User: The target is an ANTAR domain-containing protein from Eubacteriales.

Target sequence: MNMTAEKAAYRILVASASDKMVSVLREVLTGPQYRDISCVFTMGDAKRMLVSQTYDILIINTPLKDDFGIQAAIDIAEQHETGILLLVKAEMYEQVSSQVEDYGIVTLARPTTRQDLYTSVKMLSAVQMKIKKLEKEMRRLKERLQEQQTIDRAKWVLVDQRKMSEPDAHRYIEKSAMDRCVRKIRIAEEILRDS

Starting antibody Fv, each chain numbered sequentially: VH: QVQLQESGPGLVKPSETLSLTCTVSGGSISDNSWSWVRQPPGKGLEWIGYIDQGGKTFYNPSLKSRLTISVDMSKSQFSLTLSSATAADTAVYYCARMNYSRYEPGIDYWGQGTLVTVSS VL: DIVMTQSPLSLPVTPGEPASISCRSSQSLDDEYLLPIRAWYLQKPGQSPQLLIYLASKRASGVPDRFSGSGSGTDFTLKISRVEAEDVGVYYCMQDLNGLITFGQGTRLEIK

Modelled complex:
């Protein structure tokens, strides 16, 4: 069946000292949305991959060869928007969980159940989708704010250099945009460029 | 409480496809794994297969080549088909919930069972 | 394929006395990554199987405390401290390590 392209796959990166963890994940994560799994064997390689490509989910199976993985997970959580699932031995679970919880890192004790592993990845994926939507909205709002600041700067150039009143500068930018069938930001950028 | 009810023909001719449906009530079909188990008359339990939350199937290797398990979420049903039926497939068929959480993992809810006889 | 072998297959017991059923898997069920399911089921006459013990040693809801389980590796055991008439039926062990479930052959417990 796995030939449908109806749902875009999450990009999943696995950092584990052994390829056994990847085999378990492929058995447990069966929907077409989970088909894109990449594996690295060190936290150094994980960090390099995160710089070069976007990943939705990072799964860290502690310990790794070059790093236990806990501080590296915290560093990644602070630098990237990737959802992080951290697998630890059961005897370390409570300590590690309390240490990383405030960074939004989900921890899972191993050995684990198939349902807990599947559910952890599924919930982390859903949270990542919501975060991506919020980031898109924030980016859109930030762009609108920056655009308005640019328009305001252009108005003050018109007031200062062309001796317009602020209402007249406002109307000039609006009329120019309307007359030329362009957005006001384009007019503002031209005004600033000519100053 | 989760309730499971098997349905389907009680008699299947040799070489034809054995087909059963399980209707799930009192719980969410999308949040669980679902299993089929059979029991030939007078014999022990034989696990057939299950389908997990993500749609991945796990099949008993002895049946895998003839077996399909699927879920219809809109009807809250999951199904079993076993092609090329033989007399050896005569059994009571149970549908069941497979629980993989840390609380009571295993096959925790069972249907009443339905006898399917494969005979000409 | 993990084979589960139960012993004994027939277990006549006098009411009030203890009973013990063992199960042996063809390989160790202990695993670093996945928590193995070691379970015991009772099928009373004319009924569907019911879960008694999960994770080798924990009682399912509603199961009396006279039932207990233990074990790891290749061996796990069900014990009944004092058999009652309602305990009659067939007991099955079950494993799930890798998603391929197998049951033991069953142990028929009967009152002498």
């Amino acid at each position: 069946m796995n030939m449908t392209a109806e749902k875009a796959a999450y990009r999943i990166l696995v950092a584990s000292a052994s390829d056994k963890m990847v085999s378990v994940l492929r058995e447990v994560l069966t929907g077409p949305q989970y088909r894109d799994i990449s594996c690295v064997f060190t936290m150094g390689d994980a960090k390099r991959m995160l710089v070069s490509q976007t990943y939705d989910i990072l799964i860290i199976n502690t310990p790794l060869k070059d790093d236990f993985g806990i501080q590296a997970a915290i560093d990644i959580a602070e630098q990237h928007e990737t959802g992080i699932l951290l697998l630890v031995k059961a005897e370390m679970y409570e300590q590690v969980s309390s240490q990383v919880e405030d960074y939004g890192i989900v921890t899972l004790a191993r050995p684990t159940t198939r349902q807990d592993l599947y559910t952890s990845v599924k919930m982390l994926s859903a949270v990542q989708m919501k975060i991506k939507k919020l980031e898109k909205e924030m980016r859109r709002l930030k762009e609108r704010l920056q655009e308005q600041q640019t328009i305001d700067r252009a108005k003050w150039v018109l007031v200062d250099q062309r001796k317009m009143s602020e209402p007249d500068a406002h109307r000039y930018i609006e009329k120019s945009a309307m007359d030329r069938c362009v957005r006001k930001i384009r007019i503002a950028e031209e005004i600033l460029r000519d100053s | 409480q989760v309730q499971l009810q098997e349905s389907g023909p009680g008699l299947v001719k040799p070489s034809e496809t054995l087909s059963l449906t399980c209707t799930v009530s009192g719980g969410s079909i999308s949040d669980n794994s679902w299993s089929w188990v059979r029991q030939p008359p007078g014999k022990g339990l034989e696990w057939i297969g299950y389908i997990d939350q993500g749609g991945k199937t796990f099949y008993n290797p002895s049946l895998k080549s003839r077996l399909t398990i699927s879920v219809d979420m809109s009807k809250s049903q999951f199904s079993l088909t076993l092609s090329s039926a033989t007399a050896a497939d005569t059994a009571v068929y149970y549908c069941a919930r497979m629980n993989y959480s840390r609380y009571e993992p295993g096959i925790d809810y069972w249907g009443q069972g339905t006898l399917v006889t494969v005979s000409s | 394929d993990i084979v589960m072998t139960q012993s004994p297959l027939s277990l006549p017991v006098t009411p009030g006395e203890p009973a013990s059923i063992s199960c042996r898997s063809s390989q160790s069920l202990d695993d670093e990554y996945l928590l193995p399911i070691r379970a015991w089921y009772l099928q009373k006459p004319g009924q569907s199987p019911q879960l008694l013990i999960y994770l080798a040693s924990k009682r399912a809801s509603g199961v009396p405390d006279r039932f207990s389980g233990s074990g790891s590796g290749t061996d796990f055991t069900l014990k009944i401290s004092r058999v009652e008439a309602e305990d009659v039926g067939v007991y099955y062990c079950m494993q799930d390590l890798n998603g391929l479930i197998t049951f033991g052959q069953g142990t028929r417990l009967e009152i002498k």

Model: The structures and binding effects described here all come from prediction rather than measurement.

User: With H: and L: marking the heavy and light chains, and target residues unprefixed, the first trial is H:K56R. This CDR-H2 lysine rests against T30 in a target loop. What happens?

Model: Predicted affinity decreases. Arginine hydrogen-bonds to the V28 backbone and lies against Y118, but its positive charge ends up near R114, and H:Y100 loses its packing there. Repulsion may outweigh the new contacts. The starting sequence remains the working design.

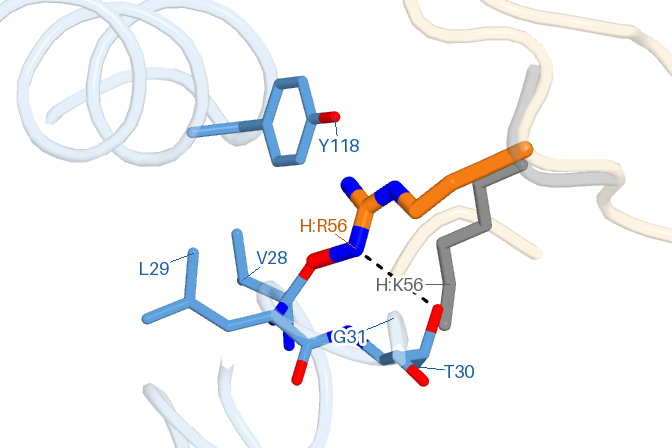
H:K56R near V28, T30 and Y118, with the old binder overlaid on the new pose: old side chain gray, new one orange, target residues blue. Dashes in these pictures mark polar contacts in a single prediction; only those that persist from model to model count as bonds in the text.

User: What about H:N99S in CDR-H3, where the asparagine only grazes Q115?

Model: It scores below the working design. Serine makes no lasting target contact, and H:R102 loses its hydrogen bond to the P111 backbone. The asparagine may help shape the loop for its neighbors.

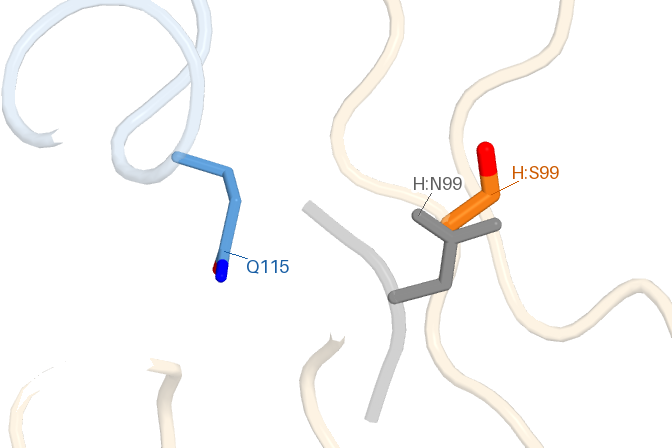
H:N99S beside Q115.

User: H:G54 in CDR-H2 hydrogen-bonds to T30 through its backbone. How does H:G54Y fare?

Model: The modelled interaction gets stronger, and this becomes the working design. Tyrosine packs against T30, G31 and Y118 and hydrogen-bonds to Y118, while L:L34 reaches V28. The ring probably covers surface that glycine leaves bare, outweighing the hydrogen bonds that CDR-H3 loses to T113 and P111.

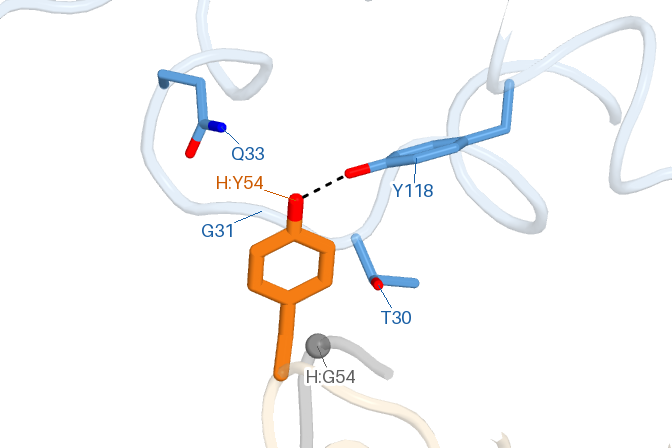
H:G54Y near T30, G31 and Y118, with the old binder overlaid on the new pose.

User: H:Y100 in CDR-H3 lies against R114 and shares a backbone hydrogen bond with Q115, both in a helix. And H:Y100D?

Model: The swap is predicted to be deleterious. Aspartate merely brushes T113 and Q115, forming no salt bridge with R114. H:Y54 also comes off T30 and G31, and L:L34 off V28. A short, charged side chain seems a poor substitute for the ring's packing.

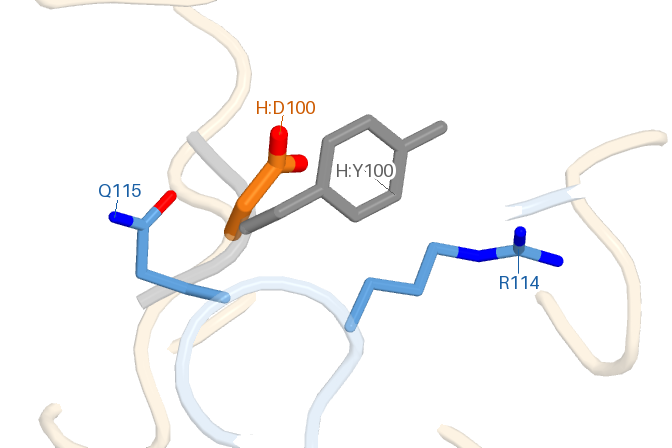
H:Y100D beside R114 and Q115.

User: Consider H:Y54I with L:E32F. The tyrosine contacts T30, G31 and Y118, while the CDR-L1 glutamate forms a salt bridge with R110 on a strand.

Model: Together they score far below the working design. The model cannot place the antibody reliably, so new contacts are unknown. Isoleucine lacks the hydroxyl and phenylalanine the charge, and either loss could matter.

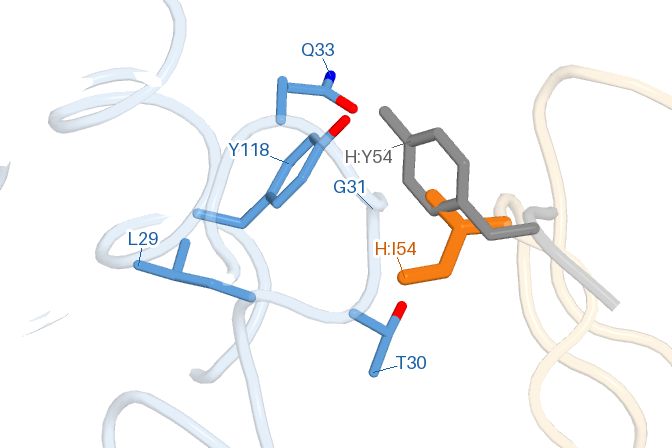
H:Y54I near T30, G31 and Y118, with the variant overlaid on the earlier pose.

User: Next come L:Y33R and L:L35M in CDR-L1. The tyrosine packs against K20, M21, V24 and R110 and hydrogen-bonds to N61, the leucine sits on P111 and T112, and both pair their backbones with T112.

Model: This variant underperforms in silico. The backbone pairing survives, and arginine keeps the helix contacts and bonds to the K20 backbone. However, it gives up R110 and N61, methionine packs only against P111, and the L:E32 salt bridge disappears. Extra positive charge may sit badly between K20 and R110, though the swaps cannot be separated.

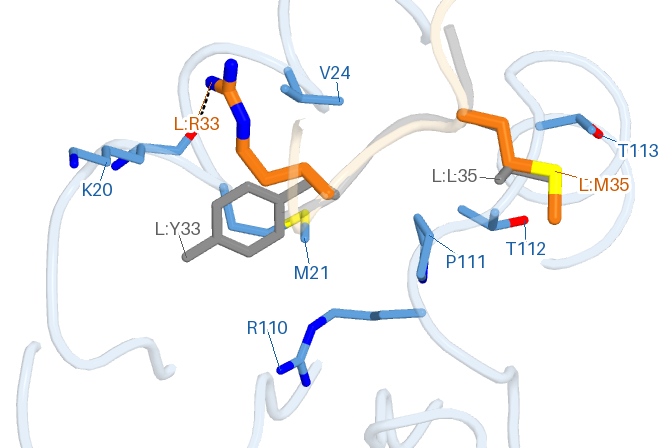
L:Y33R and L:L35M among K20, M21, V24, R110, P111 and T112.

User: H:K56 still leans on T30. What does H:K56W do?

Model: Predicted affinity decreases sharply, and no trustworthy pose emerges. A rigid indole may be too bulky here, but there are no contacts to confirm that.

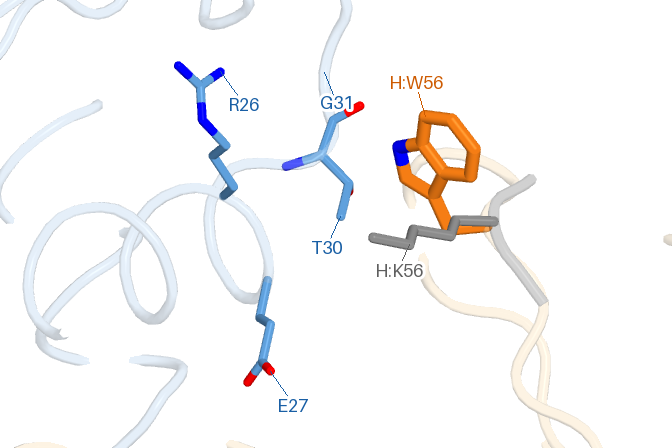
H:K56W near E27 and T30, with the variant overlaid on the earlier pose.

User: How about H:Y100Q with L:Y33V? The heavy-chain tyrosine contacts R114 and Q115, and the light-chain one touches K20, M21, V24, N61, R110 and T112.

Model: The pair is predicted to be beneficial, and both swaps join the working design. Glutamine packs against Q115 and bonds to T113 through its backbone. Valine retains K20, M21, V24 and the T112 pairing. Hydrogen bonds appear from H:Y54 to T119, H:R102 to T112 and L:E32 to S18, while H:D52 and H:Y54 leave T30. Smaller side chains may let the loops settle differently, but neither swap can be credited alone.

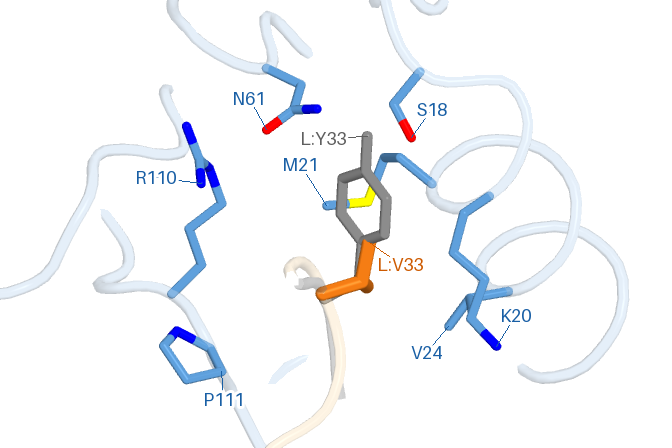
L:Y33V near K20, M21, V24, N61 and R110.

User: What of H:Q100N with L:L34H? The glutamine contacts T113 and Q115, and the CDR-L1 leucine packs against V24 and R114.

Model: The modelled interaction gets much weaker, leaving the binding geometry uncertain. Polar histidine may suit V24 poorly, or the shorter asparagine may fall short of Q115.

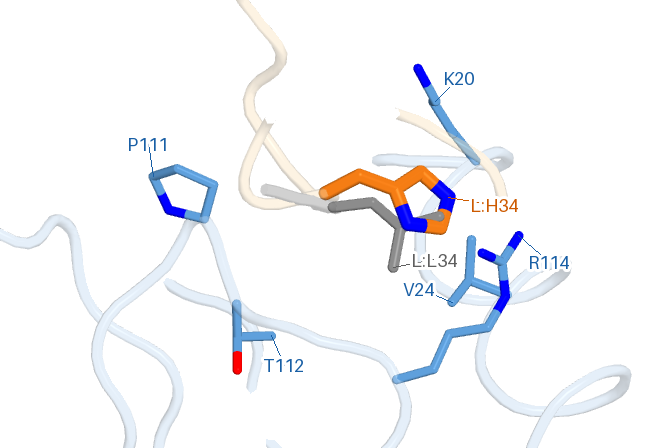
L:L34H near V24, T112 and R114.

User: H:R102 in CDR-H3 forms a salt bridge with D116 and hydrogen-bonds to T112 and the backbones of A109 and P111. What comes of H:R102V?

Model: It scores below the working design. Valine just rests against T113, although H:F58 gains contact with R114. The likely cost is the guanidinium group, which both complements D116 and donates hydrogen bonds to the target backbone.

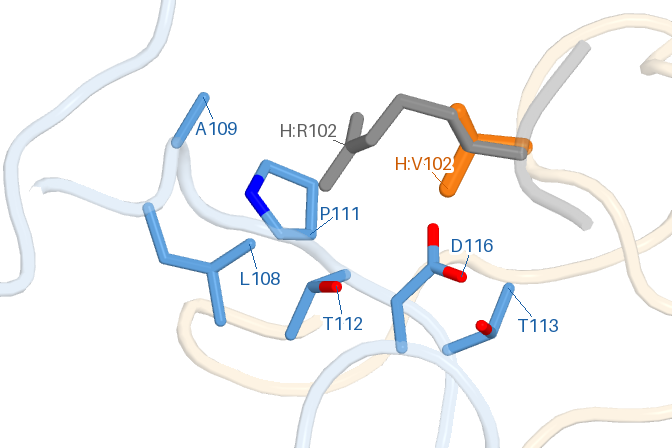
H:R102V near A109, P111, T112, T113 and D116.

User: Take H:Q100E with L:V33Y. Glutamine touches T113 and Q115, while valine meets K20, M21 and V24 and pairs with T112.

Model: Predicted affinity decreases substantially. The pose shifts, and glutamate only skims R114 and Q115. Tyrosine regains R110 and N61, and the L:E32 salt bridge returns, but the side-chain bonds to T119, T112 and S18 go. As with H:Y100D, an acid at H:100 finds no partner, though the tyrosine may share the blame.

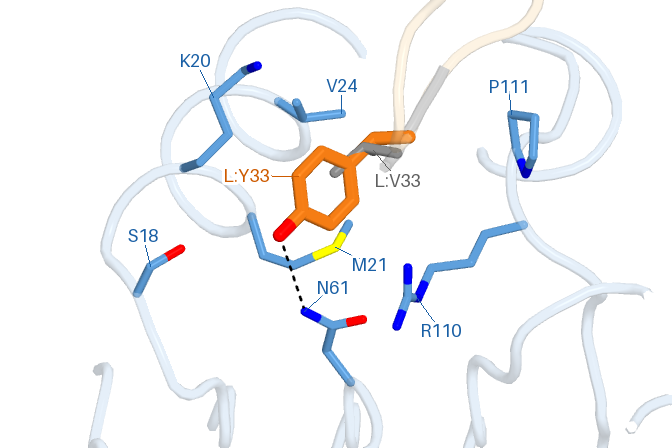
L:V33Y near S18, K20, M21, V24, N61 and R110.

User: And L:E32T with L:V33M? The glutamate hydrogen-bonds to S18, and the valine sits on K20, M21 and V24.

Model: They underperform badly in silico. Threonine bonds to R110 through its backbone. Methionine keeps M21 and T112 but trades K20 and V24 for L87 and R110. H:R102 loses its T112 bond and D116 salt bridge, so a change in CDR-L1 may be unsettling CDR-H3.

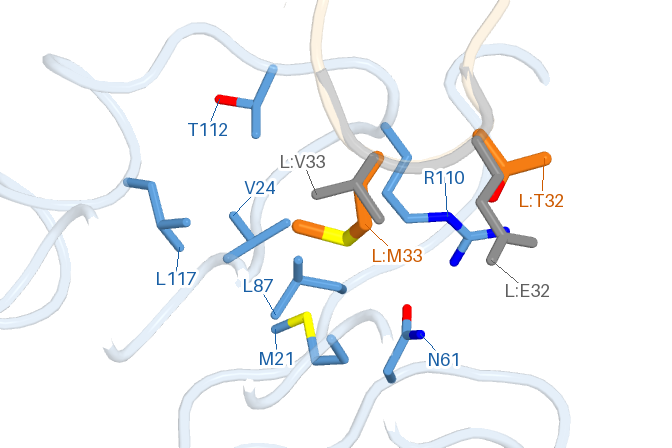
L:V33M and L:E32T near M21, V24, L87, R110 and T112.

User: H:Y54 now packs against Y118 and bonds to T119, while L:N98 in CDR-L3 scarcely meets R114. What about H:Y54L with L:N98P?

Model: The combination is predicted to be deleterious. Leucine keeps Y118 but cannot hydrogen-bond to T119, proline remains marginal at R114, and H:Q100 loses its packing on Q115. The missing hydroxyl is one plausible cause, and proline's constraint on the loop is another.

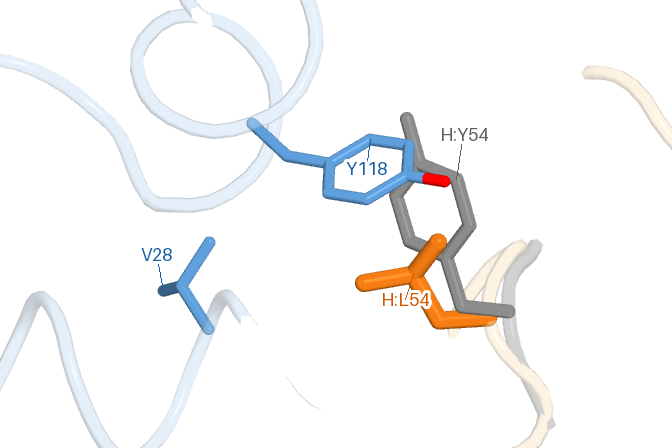
H:Y54L near V28 and Y118, with the old binder overlaid on the new pose.

User: In CDR-H2, H:D52 has no persistent target contact and H:Q53 just brushes Q115. How do H:D52Q and H:Q53L fare together?

Model: They outperform the working design in silico, and both are carried forward. Glutamine only grazes R114, but leucine packs against Q115 and Y118. H:Y54 exchanges its T119 bond for one with E27 and packs against E27 and V28, while H:Q100 loses its Q115 packing and H:R102 its T112 bond. Better coverage of the helices probably helps, though each swap's share is unknown.

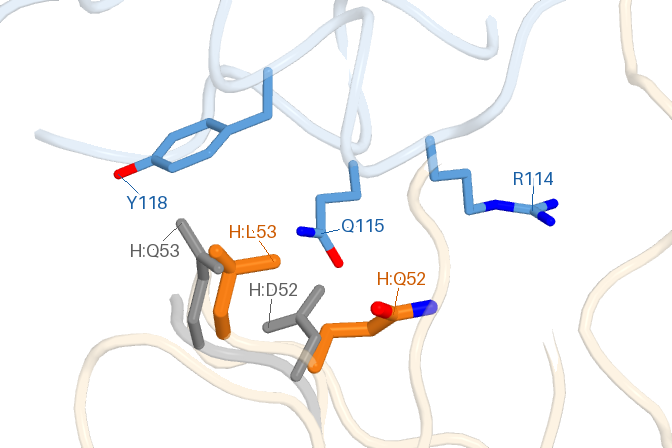
H:Q53L and H:D52Q beside R114, Q115 and Y118.

User: Suppose H:R102W accompanies L:V33N. The arginine bonds to A109 and forms the D116 salt bridge, and the valine touches K20, M21 and T112.

Model: That scores far below the working design. Tryptophan keeps a backbone bond to D116 and lies against it, but offers no charge. Asparagine bonds to S18 and keeps M21 and T112 while leaving K20, and H:Y54 loses packing on E27 and R114. The lost salt bridge likely contributes, as with H:R102V, but asparagine may also hurt.

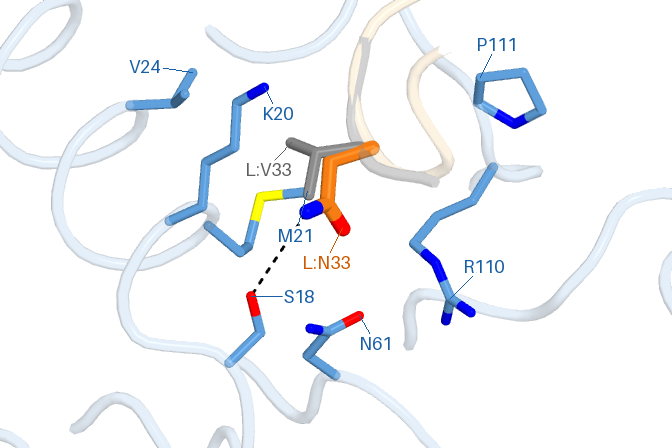
L:V33N near S18, K20, M21 and V24.

User: What about L:L34K with L:L35F? The first leucine packs against V24 and R114, and the second covers P111, T112 and T113 while pairing with the T112 backbone.

Model: The modelled interaction gets far weaker, with no dependable pose to inspect. Lysine could bring like charge beside R114, and phenylalanine could crowd the target loop, but both explanations are conjecture.

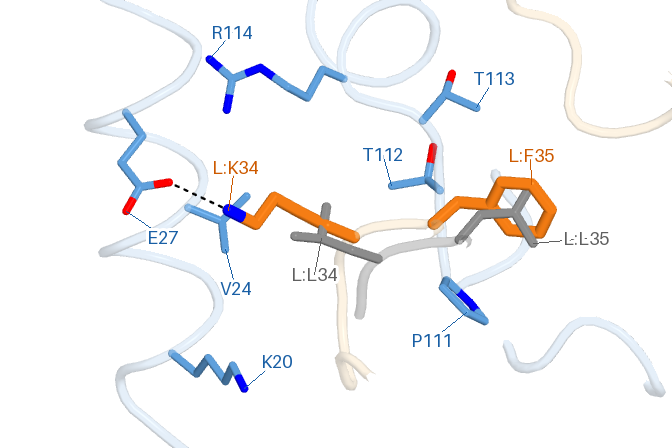
L:L34K and L:L35F near V24, P111, T112, T113 and R114.

User: H:Y54 bonds to E27 and packs against it, V28, R114 and Y118, while L:V33 contacts K20, M21 and T112. What happens with H:Y54E and L:V33Y?

Model: Predicted affinity decreases markedly. Glutamate keeps only Y118, and H:R102 loses its A109 bond. Tyrosine adds V24, R110 and N61, and L:E32 recovers its salt bridge, yet these do not compensate. Losing the ring at H:54 and putting an acid near E27 may be costly, though L:V33Y is again not isolated.

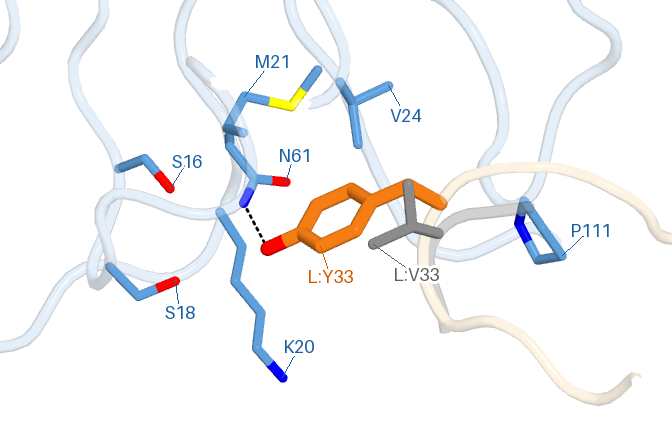
L:V33Y near S18, K20, M21, V24 and N61.

User: Which design is best overall?

Model: The one carrying H:D52Q, H:Q53L, H:G54Y, H:Y100Q and L:Y33V. It scores far above the start, and its interface is predicted with confidence.

Final sequence: VH: QVQLQESGPGLVKPSETLSLTCTVSGGSISDNSWSWVRQPPGKGLEWIGYIQLYGKTFYNPSLKSRLTISVDMSKSQFSLTLSSATAADTAVYYCARMNQSRYEPGIDYWGQGTLVTVSS VL: DIVMTQSPLSLPVTPGEPASISCRSSQSLDDEVLLPIRAWYLQKPGQSPQLLIYLASKRASGVPDRFSGSGSGTDFTLKISRVEAEDVGVYYCMQDLNGLITFGQGTRLEIK

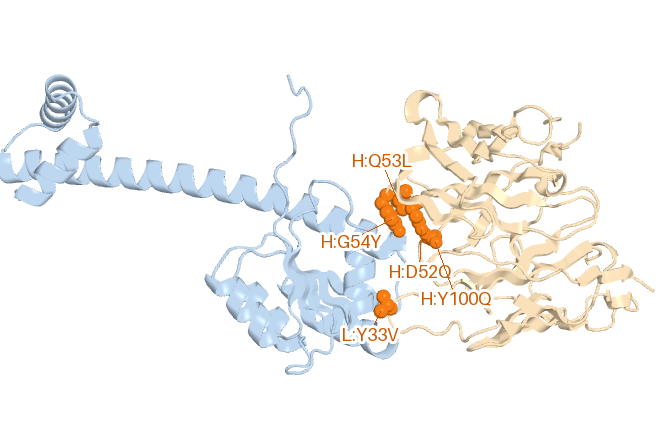
The final complex, with the target pale blue, the binder pale orange and side chains that differ from the start as orange spheres.

User: What does this target want from a binder?

Model: The predictions favor a CDR-L1 that pairs its backbone with T112 through L:33 and L:35. The best design has compact valine at L:33 against K20 and M21, and leucines at L:34 and L:35 covering V24, R114 and the P111 to T113 loop. Alongside them, L:D31 forms a salt bridge with K20 and L:E32 bonds to R110 through its backbone.

On the heavy chain, they favor tyrosine at H:54, packing against both helices and bonding to E27, and arginine at H:102 for D116 and the A109 backbone. Leucine at H:53 covers Q115 and Y118, and glutamine at H:100 allows backbone bonds to T113 and Q115, although each is supported only as part of a pair.

The predictions disfavor arginine or tryptophan at H:56, serine at H:99, an acid at H:100 and loss of the charge at H:102. Replacing H:Y54, L:E32 or either CDR-L1 contact leucine also looks risky, with the caveat that those swaps always come with another.